A phenylalanine on a strand, with arginines for neighbors, marked the site on this target, a DUF4258 domain-containing protein from a Chloroflexota bacterium. The starting design was a helical minibinder of 94 residues. All structures here were computed, and every gain or loss in binding is a prediction rather than a measurement.

Target sequence: MELDYSDHALFRMRRRLISAESVEAVVDAPGLRVPDRNDPTIERFFGRYSLDDDRVLRVAVNTTASPWRIVTVFFDHRMRGRL

Starting binder sequence: DVSEIYVMARELATQIENGEVDAELVEFIIDKERRYRRRLRRRGRRISRRERRRLRALRRTLRRILILLRRARGRRIPREVRRLARTLERILNQ

The predicted pose of the binder on its target:
């Protein structure tokens, strides 16, 4: 899968040591995928960081862009253990 | 584009609730908004009075958050920063 990463997403991934592989895995097979209430071009994708790690990645994706564009990525600790 | 600035700022409110914020991340959003404004000037493009007011309110709020995060030095997120997260939501969801 090919994804277009914003400068902000890359900056957060670097600071939090989030791999592109992890982001691709969540976008490809999310545990939860919901539209953004305020911006119809944006969907939020949630998934576990890894099989052994119950932290949940939250990925804001512009799904109307081609390729899909990753706007920001971070751990959503309120979702921990819920996926 | 301005839509990404708004998305980043909306997501910042959740990041604040999660403790996934630091001063450098807030600076990034402020810088991105500044570059957007420079680009508008270079291209001679104007935005509506309402949009200008919205961006001004966003800048003020982000700068207050930045100052408070710098004072906290990465420790706990001050209660005022959590209050300002709600202000961001009001600015962006109106």
């Amino acid at each position: 899968m090919e994804l277009d990463y914003s400068d902000h997403a890359l900056f957060r991934m670097r600071r939090r040591l989030i791999s592109a592989e992890s982001v691709e895995a969540v976008v490809d097979a999310p545990g939860l995928r919901v539209p953004d209430r305020n911006d119809p071009t944006i969907e939020r994708f949630f998934g576990r960081y890894s099989l052994d790690d119950d932290r949940v990645l939250r990925v804001a994706v512009n799904t109307t862009a081609s390729p899909w564009r990753i706007v920001t990525v971070f751990f959503d600790h309120r979702m921990r253990g819920r996926l | 584009d301005v839509s990404e600035i708004y998305v980043m700022a909306r997501e910042l409110a959740t990041q604040i609730e999660n403790g996934e914020v630091d001063a450098e991340l807030v600076e990034f959003i402020i810088d991105k908004e500044r570059r957007y404004r420079r680009r508008l000037r270079r291209r001679g493009r104007r935005i509506s009075r309402r949009e200008r007011r919205r961006l001004r309110a966003l800048r003020r709020t982000l700068r207050r958050i930045l100052i408070l995060l710098r004072r906290a030095r990465g420790r706990r997120i001050p209660r005022e920063v959590r209050r300002l997260a709600r202000t961001l939501e009001r600015i962006l969801n109106q």

That phenylalanine was the target's F74. The binder's first helix lay across it and the nearby strand residues I42, R58, V71 and T72. The following loop passed the target's R16 and H77, and the second helix rested on a target helix bearing D7, H8, F11, R12 and R15. Each mutant was built on the best design so far, the incumbent, and compared with it.

The first mutant combined E11→Y, L25→V and F28→Y. Binder E11 had formed a salt bridge with the target's R58 and lain against T72 and F74, while L25 touched target R12 and F28 covered target D7, H8 and F11. Predicted binding was far weaker, and no reliable pose emerged. Replacing a paired charge with a bulky ring was a plausible cause, though the mutations could not be separated.

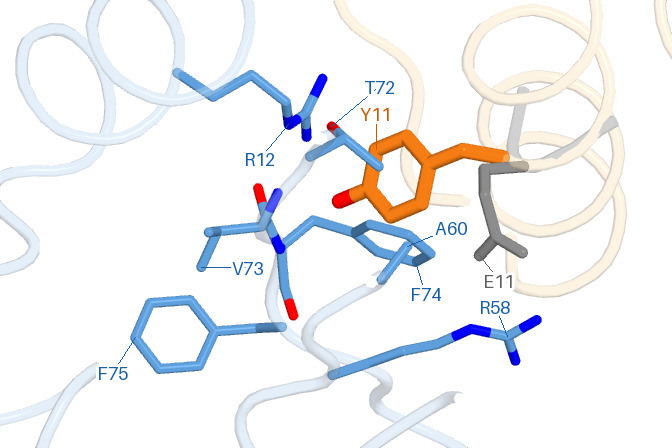
E11→Y, with the mutant laid onto the earlier design's pose near target R58, T72 and F74; the old side chain is gray, the new one orange and the target blue. These views use one predicted model apiece and draw its polar contacts as dashes; the text follows the consensus of the predictions, so the two can differ.

E17→Q neutralized a first-helix glutamate that only grazed the target's R78. It was computed to be unfavorable. The glutamine grazed R78 too, and binder N18 stopped packing against target D76. Opposite charges attract even without close contact, which may have been what the glutamate offered.

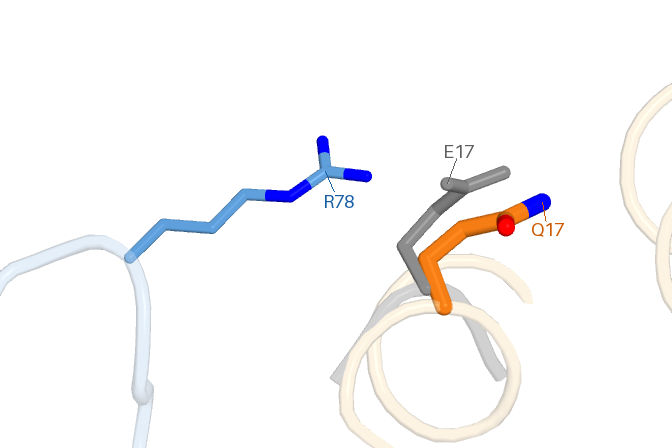
E17→Q beside target R78.

E4→D shortened a residue near the start of the first helix that had lain against the target's R69 and V71 and paired with the arginine. Predicted affinity decreased sharply, leaving no dependable pose. Aspartate keeps the charge but has one methylene fewer, so the loss probably concerned reach and packing.

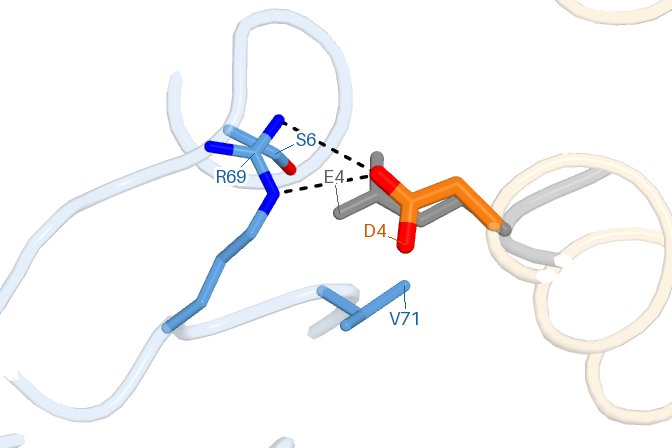
E4→D near target S6, R69 and V71.

E4→D was then combined with E20→P and L25→Q. In the binder's loop, E20 had made salt bridges with target R12 and R16 and hydrogen bonds to R12 and H77; L25 had leaned on R12. This was a poorer predicted binder, though it held a pose. D4 still paired with R69 but no longer packed against it or V71, consistent with too short a side chain. P20 touched only H77, and Q25 added a hydrogen bond to R12. Why the trio suffered less than E4→D alone was unclear.

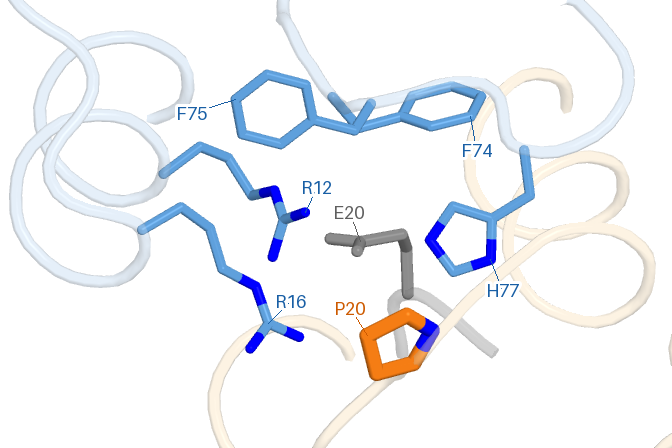
E20→P among target R12, R16, F74 and H77.

I67→V trimmed a third-helix residue with no lasting contact with the target. Predicted binding was essentially unchanged, and the mutation was not kept. The valine also stayed clear of the interface, although binder I29 picked up a contact with target H8.

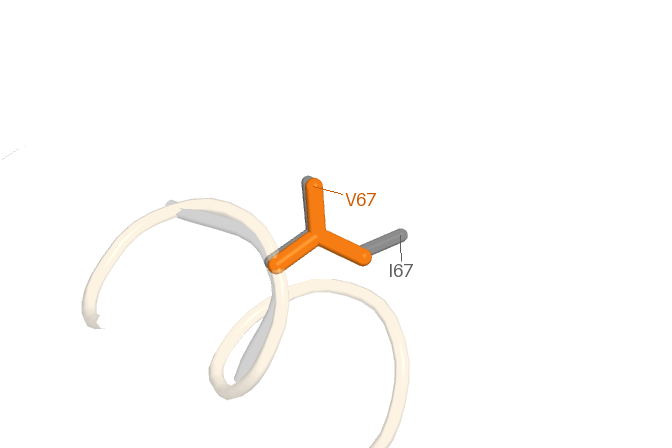
I67→V, with no target residue near enough to draw.

Next came E11→D, E20→R and D22→E, at positions that had paired with the target's R58, with R12 and R16, and with R15, respectively. Predicted affinity hardly moved, so the starting design remained the incumbent. D11 bridged both R44 and R58 and hydrogen-bonded to T72. R20 gave up the salt bridges but held H77, while E22 reached R16 as well as R15. The new pairings may have offset those lost at position 20.

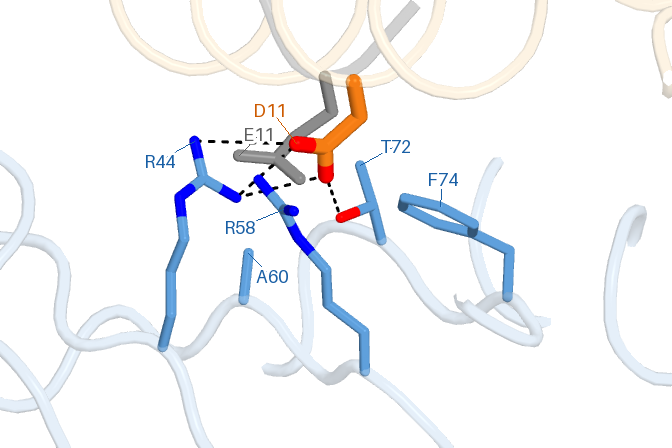
E11→D near target R44, R58, T72 and F74.

Another mutant joined E4→D to R10→W and N93→F. Binder R10 had rested against the target's N38, and N93, on the fourth helix, had hydrogen-bonded to it. The combination was computed to be highly unfavorable and gave no trustworthy pose. Since E4→D had done the same alone, little could be concluded about the aromatic residues.

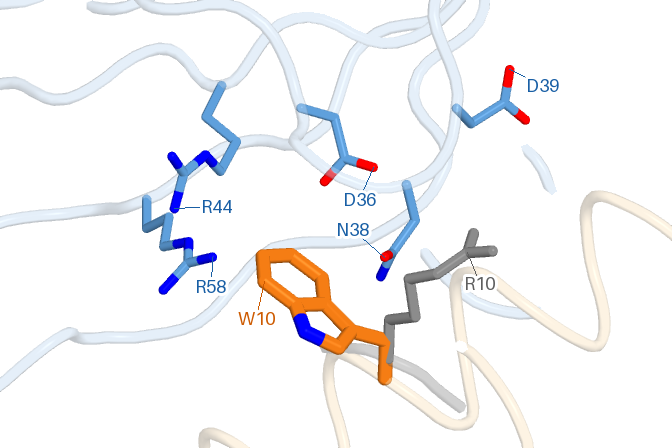
R10→W near target D36, N38 and D39.

Q15→S shrank a first-helix residue that had hydrogen-bonded to the target's R12 and pressed against R12 and F74. It was predicted to boost binding greatly, and this mutant became the incumbent. Serine kept the hydrogen bond and the F74 contact. Around it, binder E20 gained F74 while losing its R12 salt bridge, E11 traded F74 for target A60, and I29 met target H8. The smaller side chain seemed to let its neighbors settle more snugly while still satisfying the arginine.

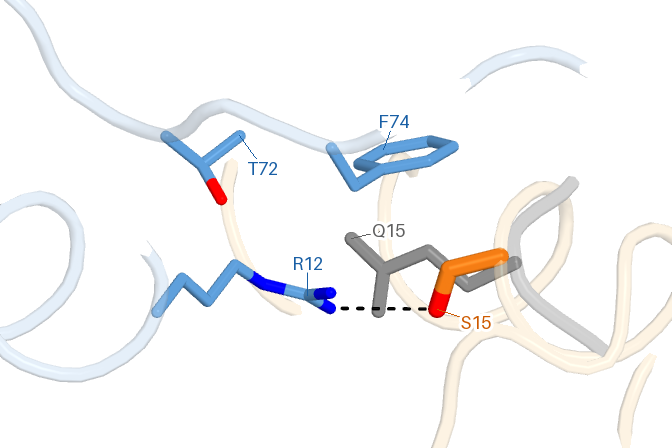
Q15→S near target R12, T72 and F74.

On that background came V7→E, E24→I and N93→T. Binder V7 had sat against the target's I42 and V71, E24 had lain on target F11 and paired with R15, and N93 had bonded to N38. Predicted binding was much weaker, with no credible pose. Putting a charge on a hydrophobic patch and removing a salt bridge were both likely costs, but neither was isolated.

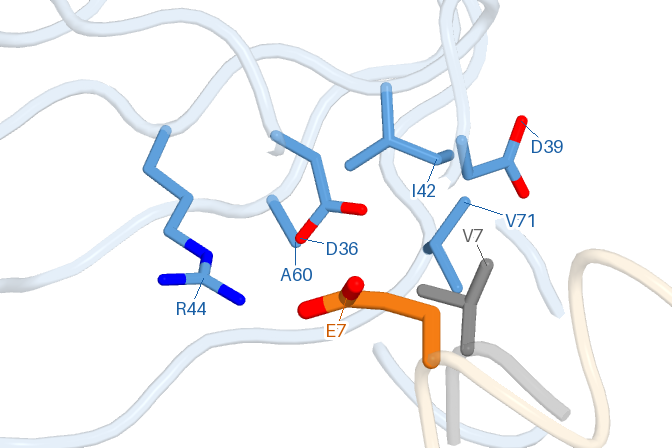
V7→E near target D39, I42 and V71.

E20→D shortened the loop glutamate, which now lay against the target's R16, F74, F75 and H77, pairing with R16 and hydrogen-bonding to H77 and, through the backbone, to R12. Predicted affinity decreased. Aspartate made salt bridges with R12 and R16 but lost the aromatic residues, suggesting that charge pairing could not replace glutamate's reach.

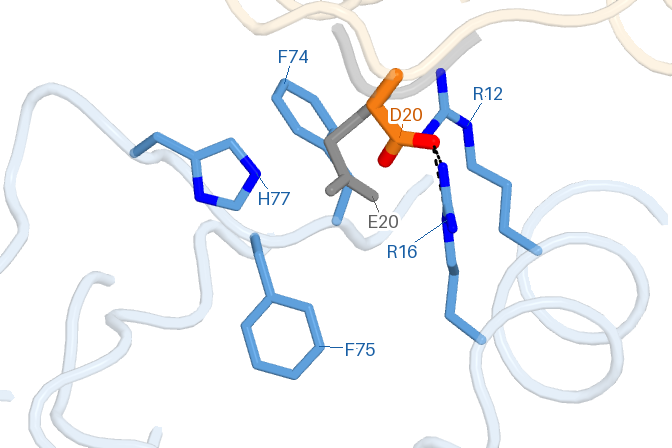
E20→D among target R12, R16, F74, F75 and H77.

E20→V put a small, branched hydrophobic residue amid the same arginines and rings. It was predicted to diminish binding. Valine touched only the target's F74, with no means of pairing with R16 or hydrogen-bonding to H77. Nonpolar contact alone was apparently insufficient here.

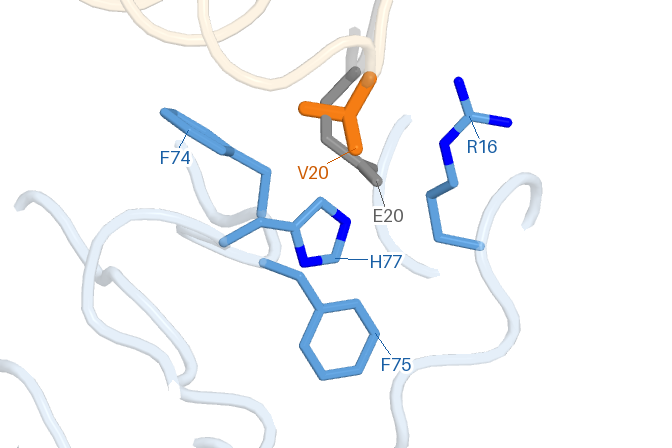
E20→V near target R16, F74 and H77.

E11→Q removed the charge from a residue that paired with the target's R58, packed against A60 and T72, and sat close to the like-charged D36. The result was a far poorer predicted binder. Glutamine retained only T72, and farther along the helix binder E4 lost its packing on R69 and V71, and V7 lost I42. The salt bridge appeared to hold this helix down, outweighing any repulsion from D36. That also fitted the tolerance of aspartate, and not tyrosine, in the earlier combinations.

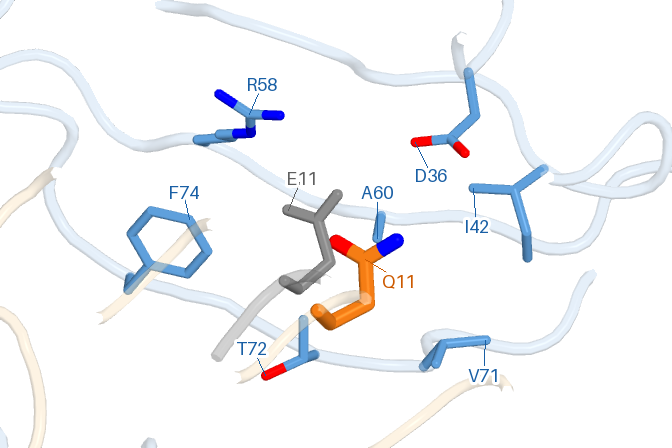
E11→Q near target D36, R58, A60 and T72.

L25→I moved the branch point of a second-helix residue that lay against the target's F11, R12 and R15. Predicted affinity increased, and the mutation joined Q15→S in the incumbent. Isoleucine kept F11 and R12, and binder M8 gained a contact with target V71. A subtle improvement in fit was possible, but the contacts did not clearly explain the gain.

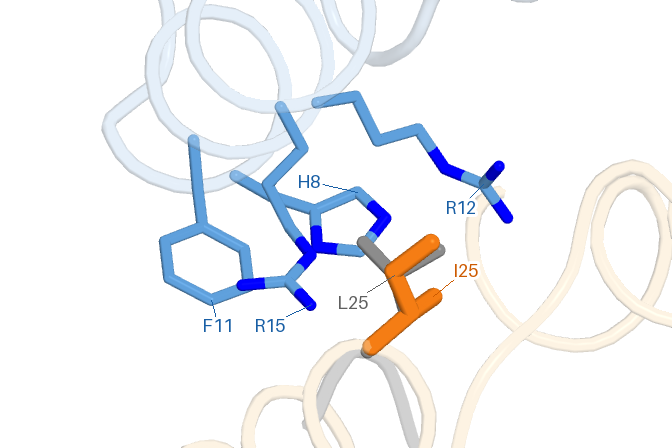
L25→I near target H8, F11, R12 and R15.

E20→D was tried on this new background, where the glutamate still spanned the target's R16, F74, F75 and H77. It was computed to be unfavorable. Aspartate kept the R16 salt bridge and the backbone hydrogen bond to R12 but again lost the rings, and binder I25 slipped off target F11. Length once more looked like the missing property.

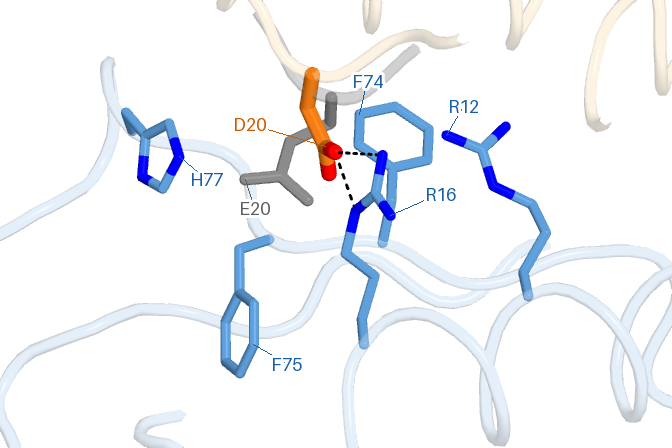
E20→D with target R12, R16, F74, F75 and H77.

E24→F replaced the second-helix glutamate that lay on the target's F11 and R15 and paired with the arginine. Predicted binding was weaker. Phenylalanine touched both residues but could form no salt bridge, and its ring presumably did not repay that loss.

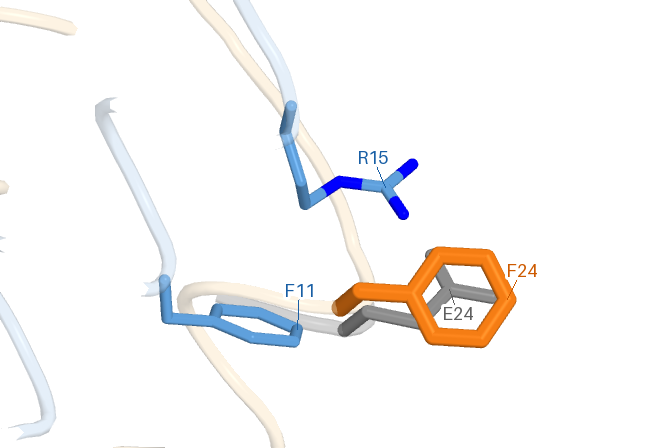
E24→F beside target F11 and R15.

I25→L was combined with K32→R and L92→F. Binder I25 had packed against target F11 and R12, K32 had paired with target D7, and L92 had only brushed N38. Together they were predicted to diminish binding. Leucine touched the same residues, R32 scarcely reached D7, F92 remained marginal, and binder M8 lost target V71. Undoing the earlier gain at position 25 could have accounted for this, perhaps along with the lost salt bridge.

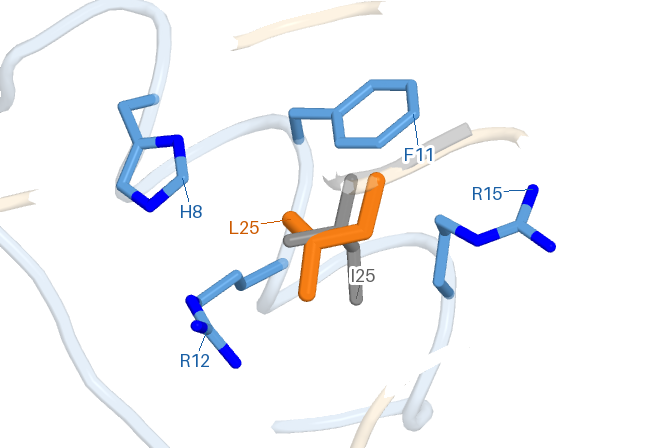
I25→L near target H8, F11, R12 and R15.

M8→I came with Y36→V and L40→A. Binder M8 had lain against the target's H8 and V71, whereas Y36 and L40, on the second helix, had no persistent contact with the target. This was a better predicted binder, and all three mutations entered the incumbent. I8 kept both partners, and V36 and A40 stayed off the interface. Binder V7 gained target D39 and I25 gained R15, although R10 lost a salt bridge to D36 and K32 approached the like-charged R69. Either the less flexible isoleucine or repacking within the binder might have helped; no mutant distinguished them.

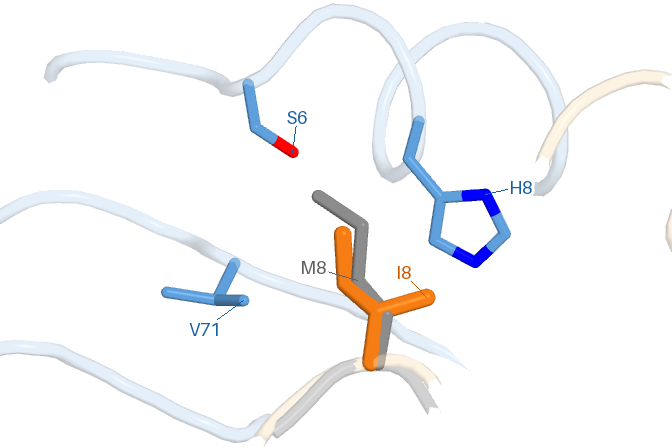
M8→I near target S6, H8 and V71.

R10→Q, E17→I and N18→K were made together on the first helix. R10 had touched the target's N38, E17 now paired with R78, and N18 had lain on D76 while hydrogen-bonding to the backbone of H77 and R78. Predicted affinity decreased. Q10 and I17 made no lasting contacts. K18 kept a backbone hydrogen bond with H77 and touched R78, but came near the positive R58, and binder E20 lost F74 and F75. Removing an acid and adding a base beside arginines probably hurt, in keeping with E17→Q.

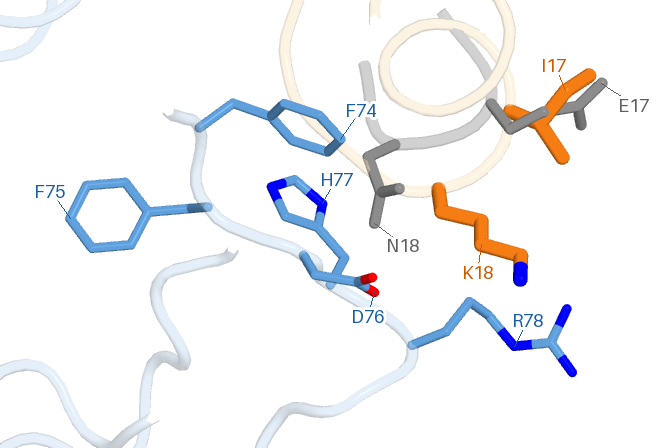
N18→K and E17→I near target F74, D76, H77 and R78.

D22→K reversed the charge of a loop residue that had paired with the target's R15. Predicted binding stayed about level, and the incumbent was retained. Lysine made no stable contact and binder I25 lost R15, while R10 regained its salt bridge with target D36. The pairing at position 22 seemed dispensable, perhaps because binder E24 also engaged R15.

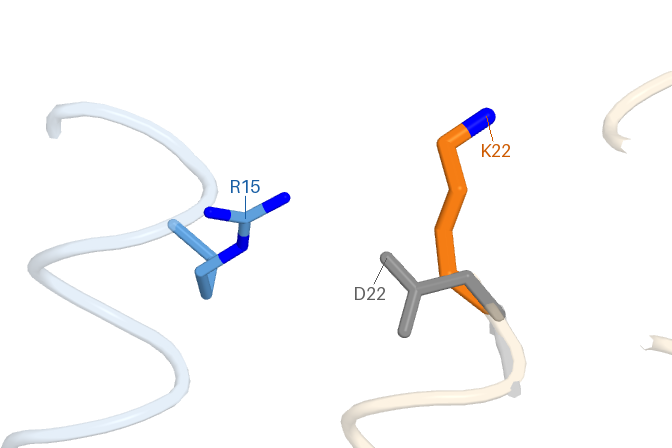
D22→K beside target R15.

The best design overall therefore carried M8→I, Q15→S, L25→I, Y36→V and L40→A. Its predicted binding was far stronger than that of the starting design, and its interface was modelled with confidence.

Final binder sequence: DVSEIYVIARELATSIENGEVDAEIVEFIIDKERRVRRRARRRGRRISRRERRRLRALRRTLRRILILLRRARGRRIPREVRRLARTLERILNQ

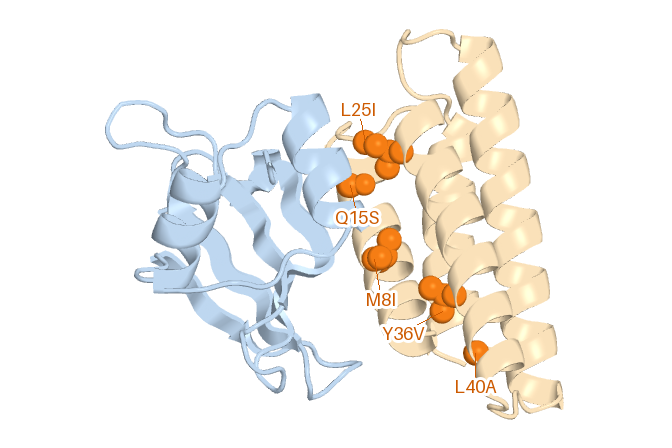
The final complex, with the target pale blue, the binder pale orange and the side chains that differ from the start shown as orange spheres.

The predictions favored a binder that met this target's arginines with well-placed acids. The clearest needs were a negative charge at binder position 11 for target R58, and full-length glutamates at position 4 for R69 and V71 and at position 20 for R16 and the F74, F75 and H77 rings. Glutamate was also preferred at 17, beside R78, and at 24, beside R15, whereas the acid at 22 was expendable.

Among these charges, the predictions favored a close fit: a small hydrogen-bonding serine at binder position 15, between target R12 and F74, and isoleucine at 25, against F11 and R12. Binder V7, I8 and F28 supplied further nonpolar packing over the target's I42, V71, H8 and F11, although none was tested alone. The changes to avoid, as computed, were neutralizing the acid at 11 or 17, shortening the glutamate at 4 or 20, and exchanging the salt bridge at 20 or 24 for hydrophobic contact alone.